Mutational analysis of a minibinder against a head-tail adaptor protein

The target, a head-tail adaptor protein or possibly one domain of it, has the sequence MIISRLNNRITFFSLAPSVNDDGVPIENVRTDEYSCWAEIAKSTNKEFKEVTKETTDFYIRYRQNKLVDQIWKIDFDGRIYEIVQVEEDFLNHDLTKIKGVLVK

The starting design, a helical minibinder of 91 residues, has the sequence MKLEEYYEELRKYMESLSEEKRKEFEERLEEFKKVLKELRKQEPTKETFNKALDALEDFGDELVKITGKKPTDKLMDYEMLMTVLEFIKNR

Predicted structure:
């Protein structure tokens, strides 16, 4: 069991566009979808230039009734990540791997 | 830390809530306790541990709904995760 590596809490959330009564775009509305324990492993960008984005691998327990939607974002202790890849473990039902890029 | 001691820490955390919210918390806590007790009667397998972890995750979600806050760093942290697993393992 790999539970000892799942020592951080993350939240998946969605953003939806919103407008005021006049139809003027306003701030997107955040909806928290799902929170869980995760192993967090930083992946160093293979580029050697300062414009590279930080890439982070998140490993969470696979749950068939709680599949991760790739359009969600991840909030880890106030750090916001865009999901760029989700690898669900449909075969072994062990860990889902999620690759996120730090955007904030 | 024993599981009962962790439940008491959760109760202290919830003392600032309204009586309605504290009552809701106690109901979710009793449901969680029942799930763990039933799982402890089963053979400690990968499935049994996964069900206990599912129950813990679901309980955490209920706490967020009740408090409006994430209890991750102090009340639903890694120590709680390990405490639940030890409770199931040491039947």
């Amino acid at each position: 069991m790999i539970i000892s590596r799942l020592n951080n809490r993350i939240t998946f959330f969605s953003l939806a566009p919103s407008v005021n009564d006049d139809g003027v775009p306003i701030e997107n509305v955040r909806t928290d979808e799902y929170s869980c324990w995760a192993e967090i492993a930083k992946s160093t960008n293979k580029e050697f230039k300062e414009v590279t984005k930080e890439t982070t691998d998140f490993y969470i327990r696979y749950r068939q009734n709680k599949l991760v939607d790739q359009i969600w974002k991840i909030d880890f202790d106030g750090r916001i990540y865009e999901i760029v890849q989700v690898e669900e473990d449909f075969l072994n039902h062990d860990l889902t791997k999620i690759k996120g890029v730090l955007v904030k | 830390m024993k599981l009962e001691e962790y439940y008491e820490e959760l109760r202290k955390y919830m003392e600032s809530l309204s009586e309605e919210k504290r009552k809701e918390f106690e109901e979710r806590l009793e449901e969680f306790k029942k799930v763990l007790k039933e799982l402890r009667k089963q053979e400690p397998t990968k499935e049994t541990f996964n069900k206990a972890l599912d129950a813990l995750e679901d309980f955490g979600d209920e706490l967020v709904k009740i408090t409006g806050k994430k209890p991750t760093d102090k009340l639903m942290d890694y120590e709680m995760l390990m405490t639940v697993l030890e409770f199931i393992k040491n039947r």

The site on the target combines a strand surface around R9 and W37, a neighbouring patch that includes I3 and N7, and the basic residues R61, R63 and K66. In the starting design, the binder's third helix presents D54, E57, D58 and D61 to the target's positive charges, while binder M76 and the fifth helix lie against target W37 and the residues near I3. All structures and effects on binding described here are computed predictions, not measurements. Each mutant is made from, and compared with, the best design so far, called the working design.

1. In comparison with the starting design, the binder carrying D73N shows no appreciable change in predicted affinity. Binder D73, in the fourth helix, lies near the like charge of target D77, whereas the neutral asparagine only grazes target N8 and R9. Any repulsion relieved appears to be minor, and the mutation is not kept.

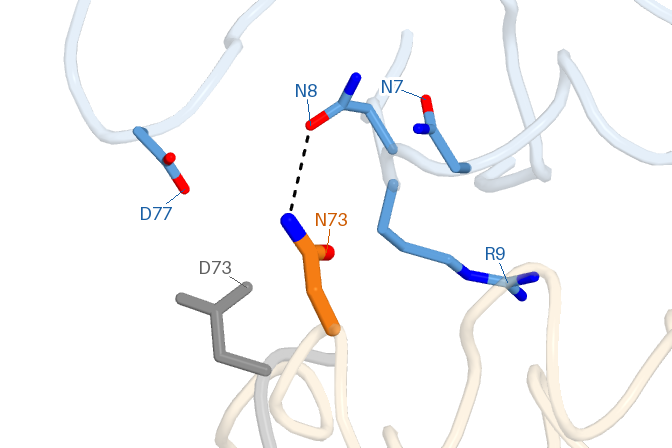
D73N near target N7, N8, R9 and D77, with the old side chain in gray, the new one in orange and target residues in blue. The close-ups each come from a single predicted structure, whose polar contacts are dashed; a bond that most other predictions lack is treated as absent in the text.

2. The D61N mutant is predicted to bind more tightly. In the third helix, the aspartate forms a salt bridge with target K66; the asparagine instead rests against target Y34 and hydrogen-bonds to the backbone of S35. An amide can donate a hydrogen bond where a carboxylate cannot, and this attachment to the strand seems worth more than the ion pair. D61N enters the working design.

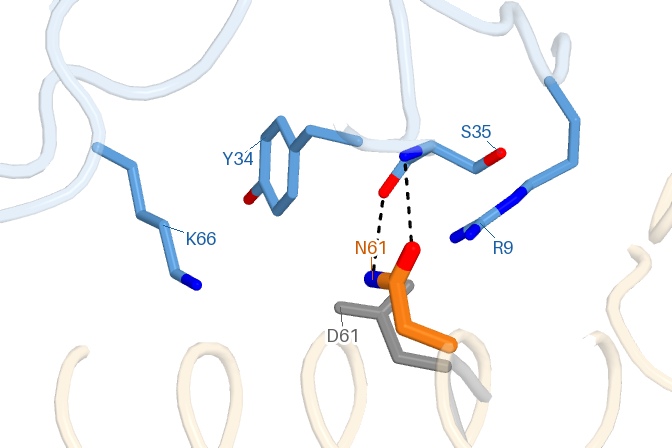
D61N with target R9, Y34, S35 and K66.

3. Relative to the working design, N50R/T72H/D77L is predicted to bind worse. Binder R50 retains a backbone hydrogen bond to target R61, loses the other hydrogen bond to it, and reaches the backbone of target N92 and H93. H72 gives up a faint contact with target R9, while L77 settles against target W37. The binder also shifts, separating its M76 from target W37 and its Y78 from target N7. No one mutation can be blamed, and all are discarded.

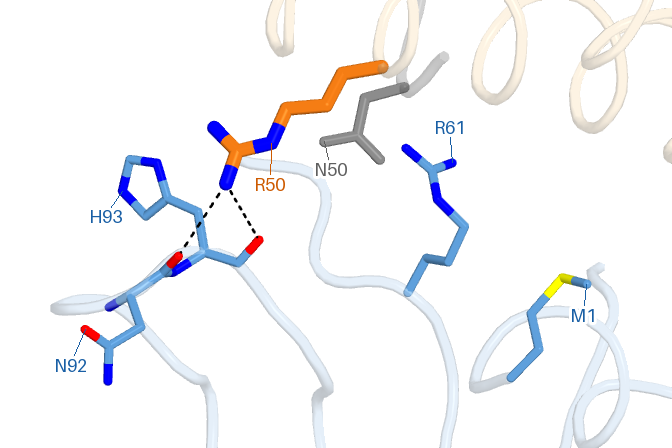
N50R with target M1, R61, N92 and H93.

4. The sequence containing E57Y is predicted to bind far more loosely. Binder E57, in the third helix, forms a salt bridge with target R9, lies against C36 and W37, and hydrogen-bonds to the W37 backbone. The mutant cannot be placed reliably on the target, plausibly because a bulky, neutral ring cannot reproduce these interactions. E57 is retained.

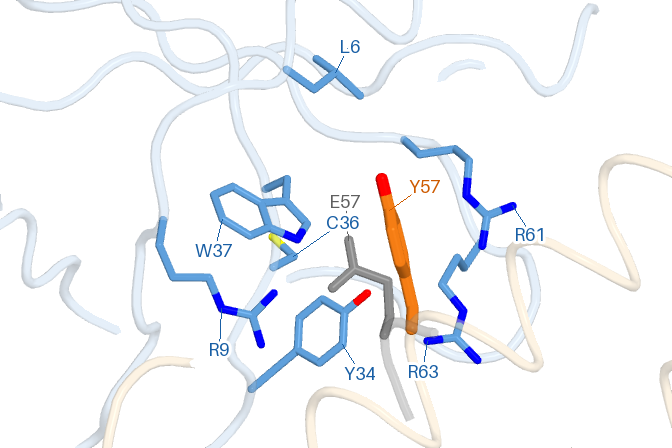
E57Y with target R9, C36, W37 and their neighbours.

5. Under L53F/E57Y/L81I, predicted affinity falls steeply. In the working design, binder L53 touches target I3 and R61, and binder L81 touches target I3 and W37; the mutant has no dependable binding arrangement. Since E57Y alone produces a large loss, the result says little about the leucine replacements, and none of the changes is adopted.

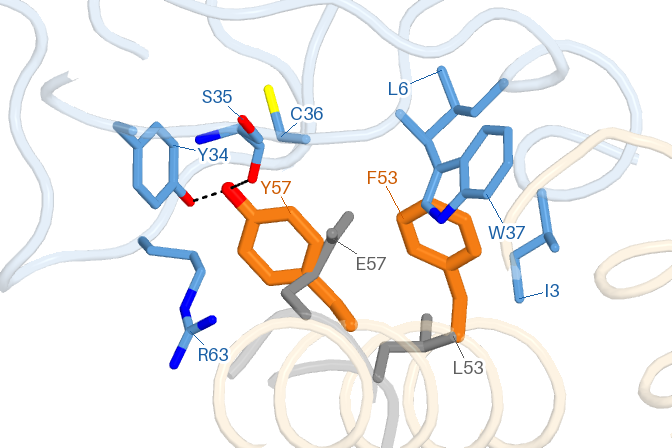
E57Y and L53F with target I3, C36, W37, R63 and their neighbours.

6. The binder carrying D58E shows a large loss of predicted affinity. D58, in the third helix, forms a salt bridge with target R63, and with glutamate there the position of the binder becomes uncertain. The charge is conserved and only a methylene group is added, which suggests that the reach of the side chain matters. The aspartate stays.

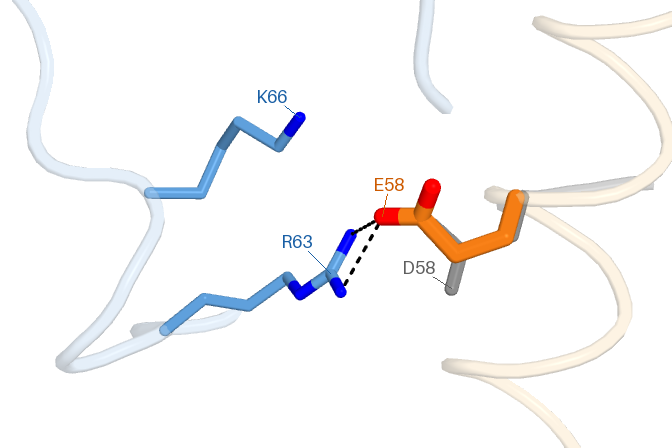
D58E with target R63 and K66.

7. The Y78W mutant is likely on a par with the working design in predicted binding. The tyrosine, in the fifth helix, contacts target S4 and N7; the larger tryptophan keeps S4 and exchanges N7 for I3 and W37. The new hydrophobic contacts may simply offset what is lost, and the mutation is not carried forward.

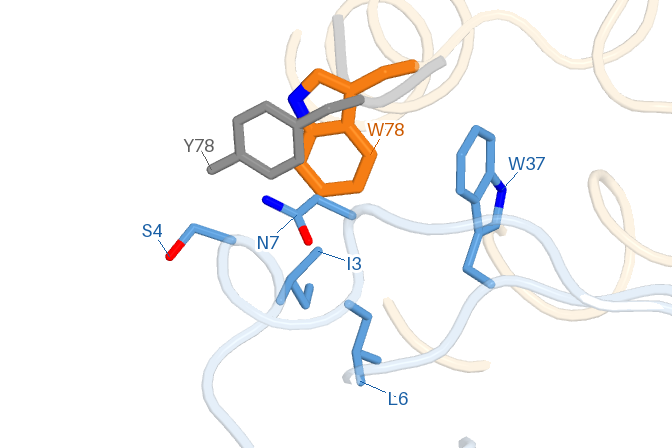
Y78W with target I3, S4, L6, N7 and W37.

8. Relative to the working design, D77W is expected to bind worse. Binder D77, in the loop before the fifth helix, only brushes target W37. The tryptophan lies against target N7 and W37 and hydrogen-bonds to the backbone of L6, but binder M76 loses its contact with W37. That loss also accompanies the mutant containing D77L, so a hydrophobic residue here may displace a more useful neighbour. D77W is set aside.

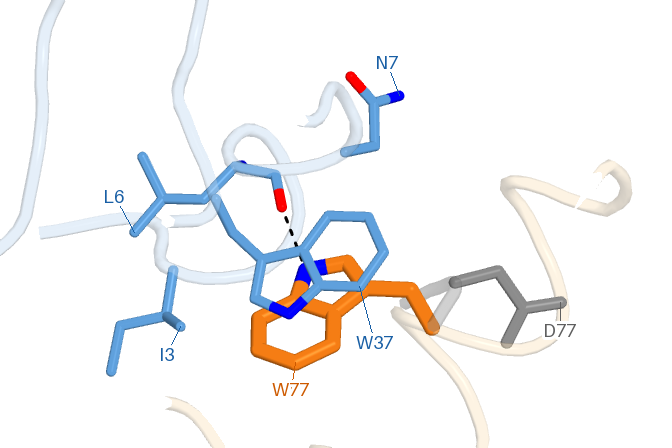
D77W with target I3, L6, N7 and W37, the old binder being laid onto the new pose.

9. The sequence containing E57H is modelled as binding much more loosely, and it yields no trustworthy complex. Histidine is smaller than tyrosine and can form hydrogen bonds, but it likewise offers no negative charge to target R9. Both results point to a need for the carboxylate and flexible stem of glutamate, which remains in place.

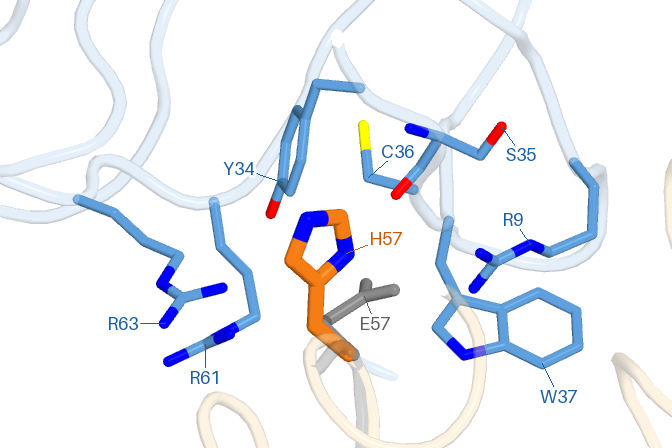
E57H with target R9, C36, W37 and their neighbours, the mutant being laid onto the earlier design's pose.

10. Under D58W, predicted affinity drops sharply. A large indole replaces the carboxylate that pairs with target R63, and no convincing placement of the binder emerges. Together with D58E, this suggests a position that needs a short acid and tolerates little added size. The working design is unchanged.

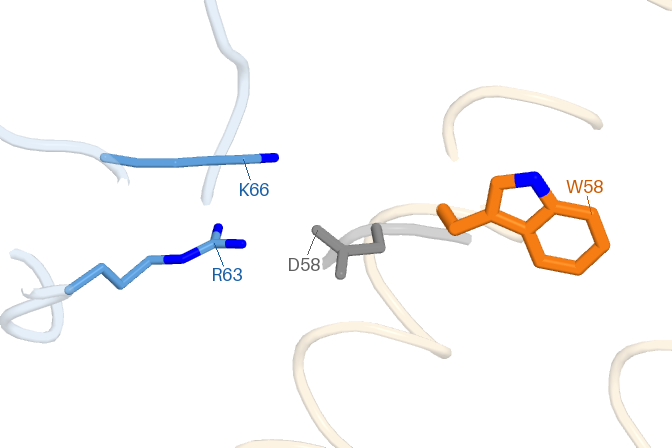
D58W with target R63 and K66.

11. In comparison with the working design, the binder carrying V64M gains predicted affinity. The valine, in the third helix, makes no lasting contact with the target, whereas methionine reaches target D32 and S35. Its long, unbranched side chain presumably covers strand surface that valine is too short to meet. V64M is carried forward.

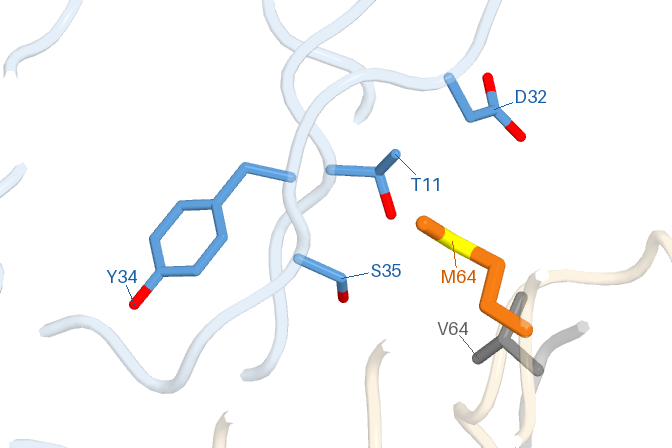
V64M with target T11, D32, Y34 and S35.

12. The L81M mutant is likely a tighter binder, according to the prediction. Both leucine and methionine, in the fifth helix, contact target I3 and W37, so the partners at this position do not explain the gain. Elsewhere, binder N61 now lies against target S35 and binder M64 against target T11, suggesting that the flexible methionine lets the interface seat more closely. L81M joins the working design.

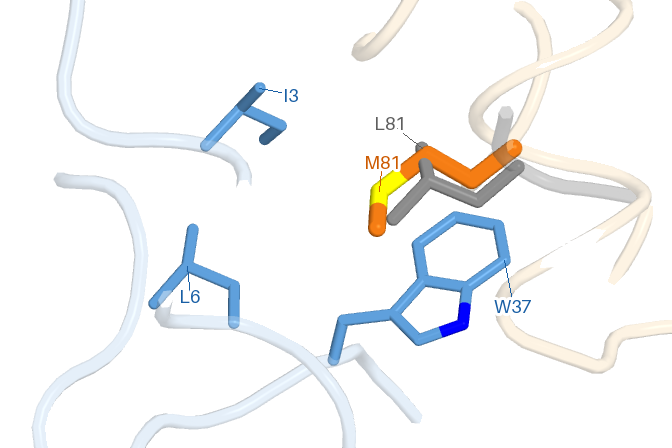
L81M with target I3, L6 and W37.

13. Relative to the working design, K74E is expected to bind about as well. Neither lysine nor glutamate at this fourth-helix position engages the target consistently, which would explain why even a reversal of charge has little effect. The mutation is not retained.

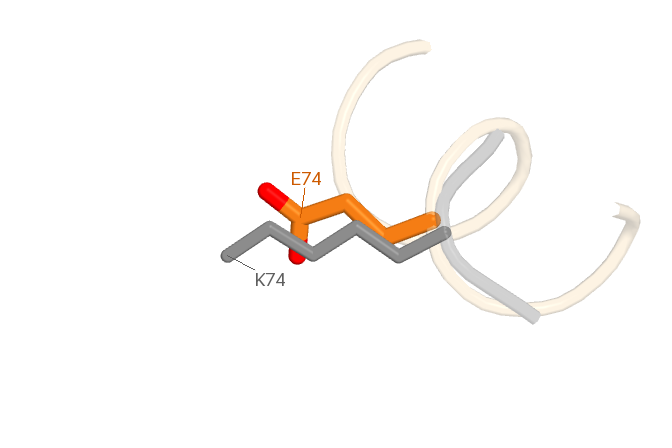
K74E, with no target residue close enough to be drawn.

14. The sequence containing D54Y is predicted to bind far more weakly. Binder D54, in the third helix, forms salt bridges with target R61 and R63 and also rests against R63. With tyrosine, the complex is no longer well defined, presumably because a neutral ring cannot bridge the arginines. D54 is preserved.

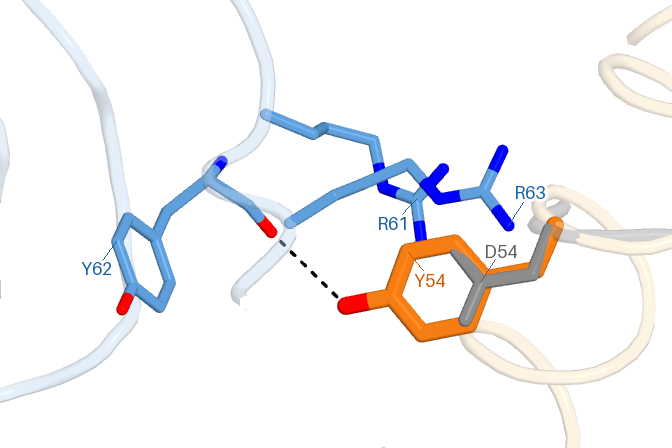
D54Y with target R61, Y62 and R63.

15. Under E20K/T72A/Y78P, predicted affinity rises. Binder positions 20 and 72 make no persistent target contact before or after. Binder Y78 touches target S4, L6 and N7, whereas the compact proline sits against N7 and W37. Binder K69 gains a hydrogen bond to target T11, M81 reaches target L6, and M82 takes over from L85 against target I3. Proline may let the fifth helix settle differently, but its contribution is not isolated. All three mutations are kept.

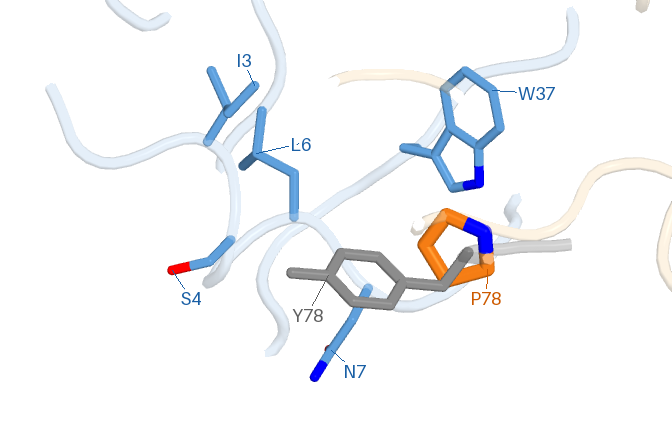
Y78P with target I3, S4, L6, N7 and W37.

16. The binder carrying D58N suffers a large loss of predicted affinity. Asparagine is close to aspartate in size, but offers target R63 only a hydrogen bond in place of the salt bridge. Binder L56 and E57 also lose their hold on target W37, and new contacts with target I3 and N92 do not compensate. Charge therefore appears as necessary as length, and D58 stays.

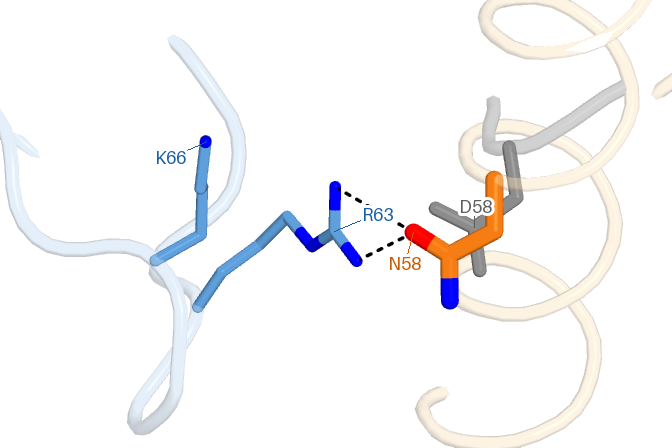
D58N with target R63 and K66.

17. The K69A mutant is expected to bind more loosely than the working design. The lysine, in the fourth helix, hydrogen-bonds to target T11 and lies along T11 and D75; alanine only skims target D32. Binder M64 also parts from target T11 and D32, so the long lysine may help hold this whole edge of the interface. K69 is retained.

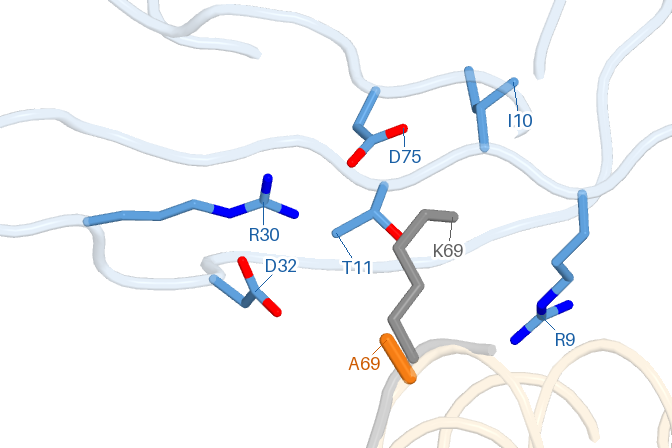
K69A with target T11, D32, D75 and their neighbours.

18. Relative to the working design, K46E/D73N/M76A is predicted to bind far worse. Binder E46 loses a marginal contact with target N92, and N73 no longer rests on target R9. A76 keeps its contact with R9 and its backbone hydrogen bond to target W37, but no longer lies against W37. Binder M64 and K69 also lose interactions with target T11. Shortening M76 is a plausible cause, and D73N alone was neutral in an earlier background, but the effects cannot be separated. None is adopted.

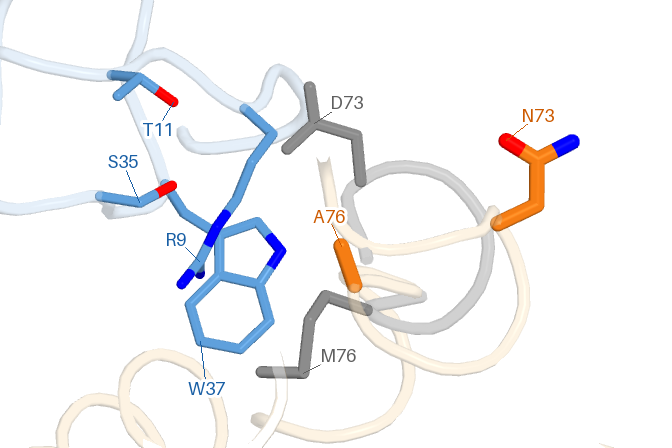
M76A and D73N with target R9, T11, S35 and W37.

19. The sequence containing D58E, now in the updated working design, is again predicted to bind far more loosely. The glutamate forms no salt bridge with target R63 and only grazes Y34. Binder D54 also releases R63, L56 leaves target W37, and E57 gains interactions with target Y34 and R61. The longer acid appears to disturb the surrounding charge network, and the mutation is dropped.

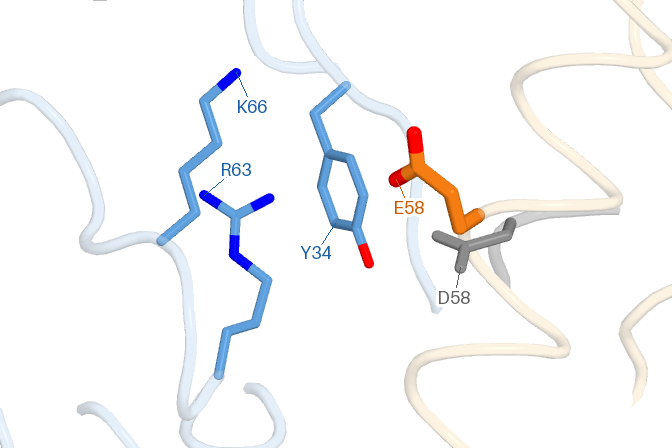
D58E with target Y34, R63 and K66.

The best design overall carries E20K/D61N/V64M/T72A/Y78P/L81M. It is predicted to bind far better than the starting design, with a confidently modelled interface, and its sequence is MKLEEYYEELRKYMESLSEKKRKEFEERLEEFKKVLKELRKQEPTKETFNKALDALEDFGNELMKITGKKPADKLMDPEMMMTVLEFIKNR

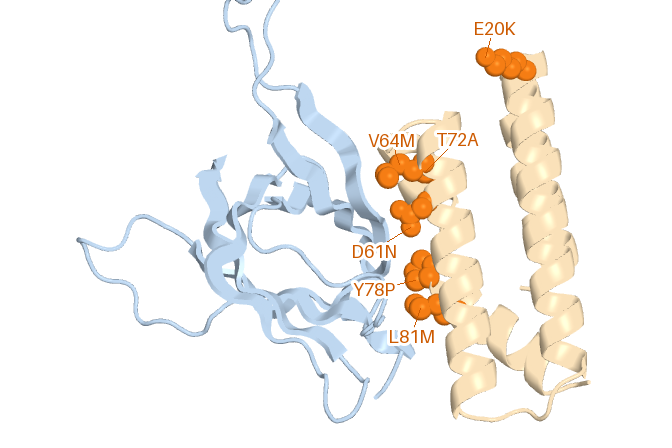
The final complex, with the target in pale blue, the binder in pale orange and side chains that differ from the start as orange spheres.

The predictions favor a binder whose third helix meets the target's arginines with closely matched acids: D54 for target R61 and R63, E57 for target R9 and the W37 backbone, and D58 for target R63. Position 58 appears to need both the charge and the short reach of aspartate. Along the target strands, they favor a neutral amide at binder position 61 for the S35 backbone, a long methionine at 64 over T11, D32 and S35, and a lysine at 69 beside T11 and D75.

Around target W37 and I3, the favored surface is nonpolar and close-fitting, formed by binder L56, M76, P78, M81 and M82, although among these only M81 is supported by a mutation made alone. The changes to avoid are rings in place of the central acids, a lengthened or neutralized D58, a truncated K69, tryptophan at binder position 77 and, less certainly, anything that takes M76 away from target W37.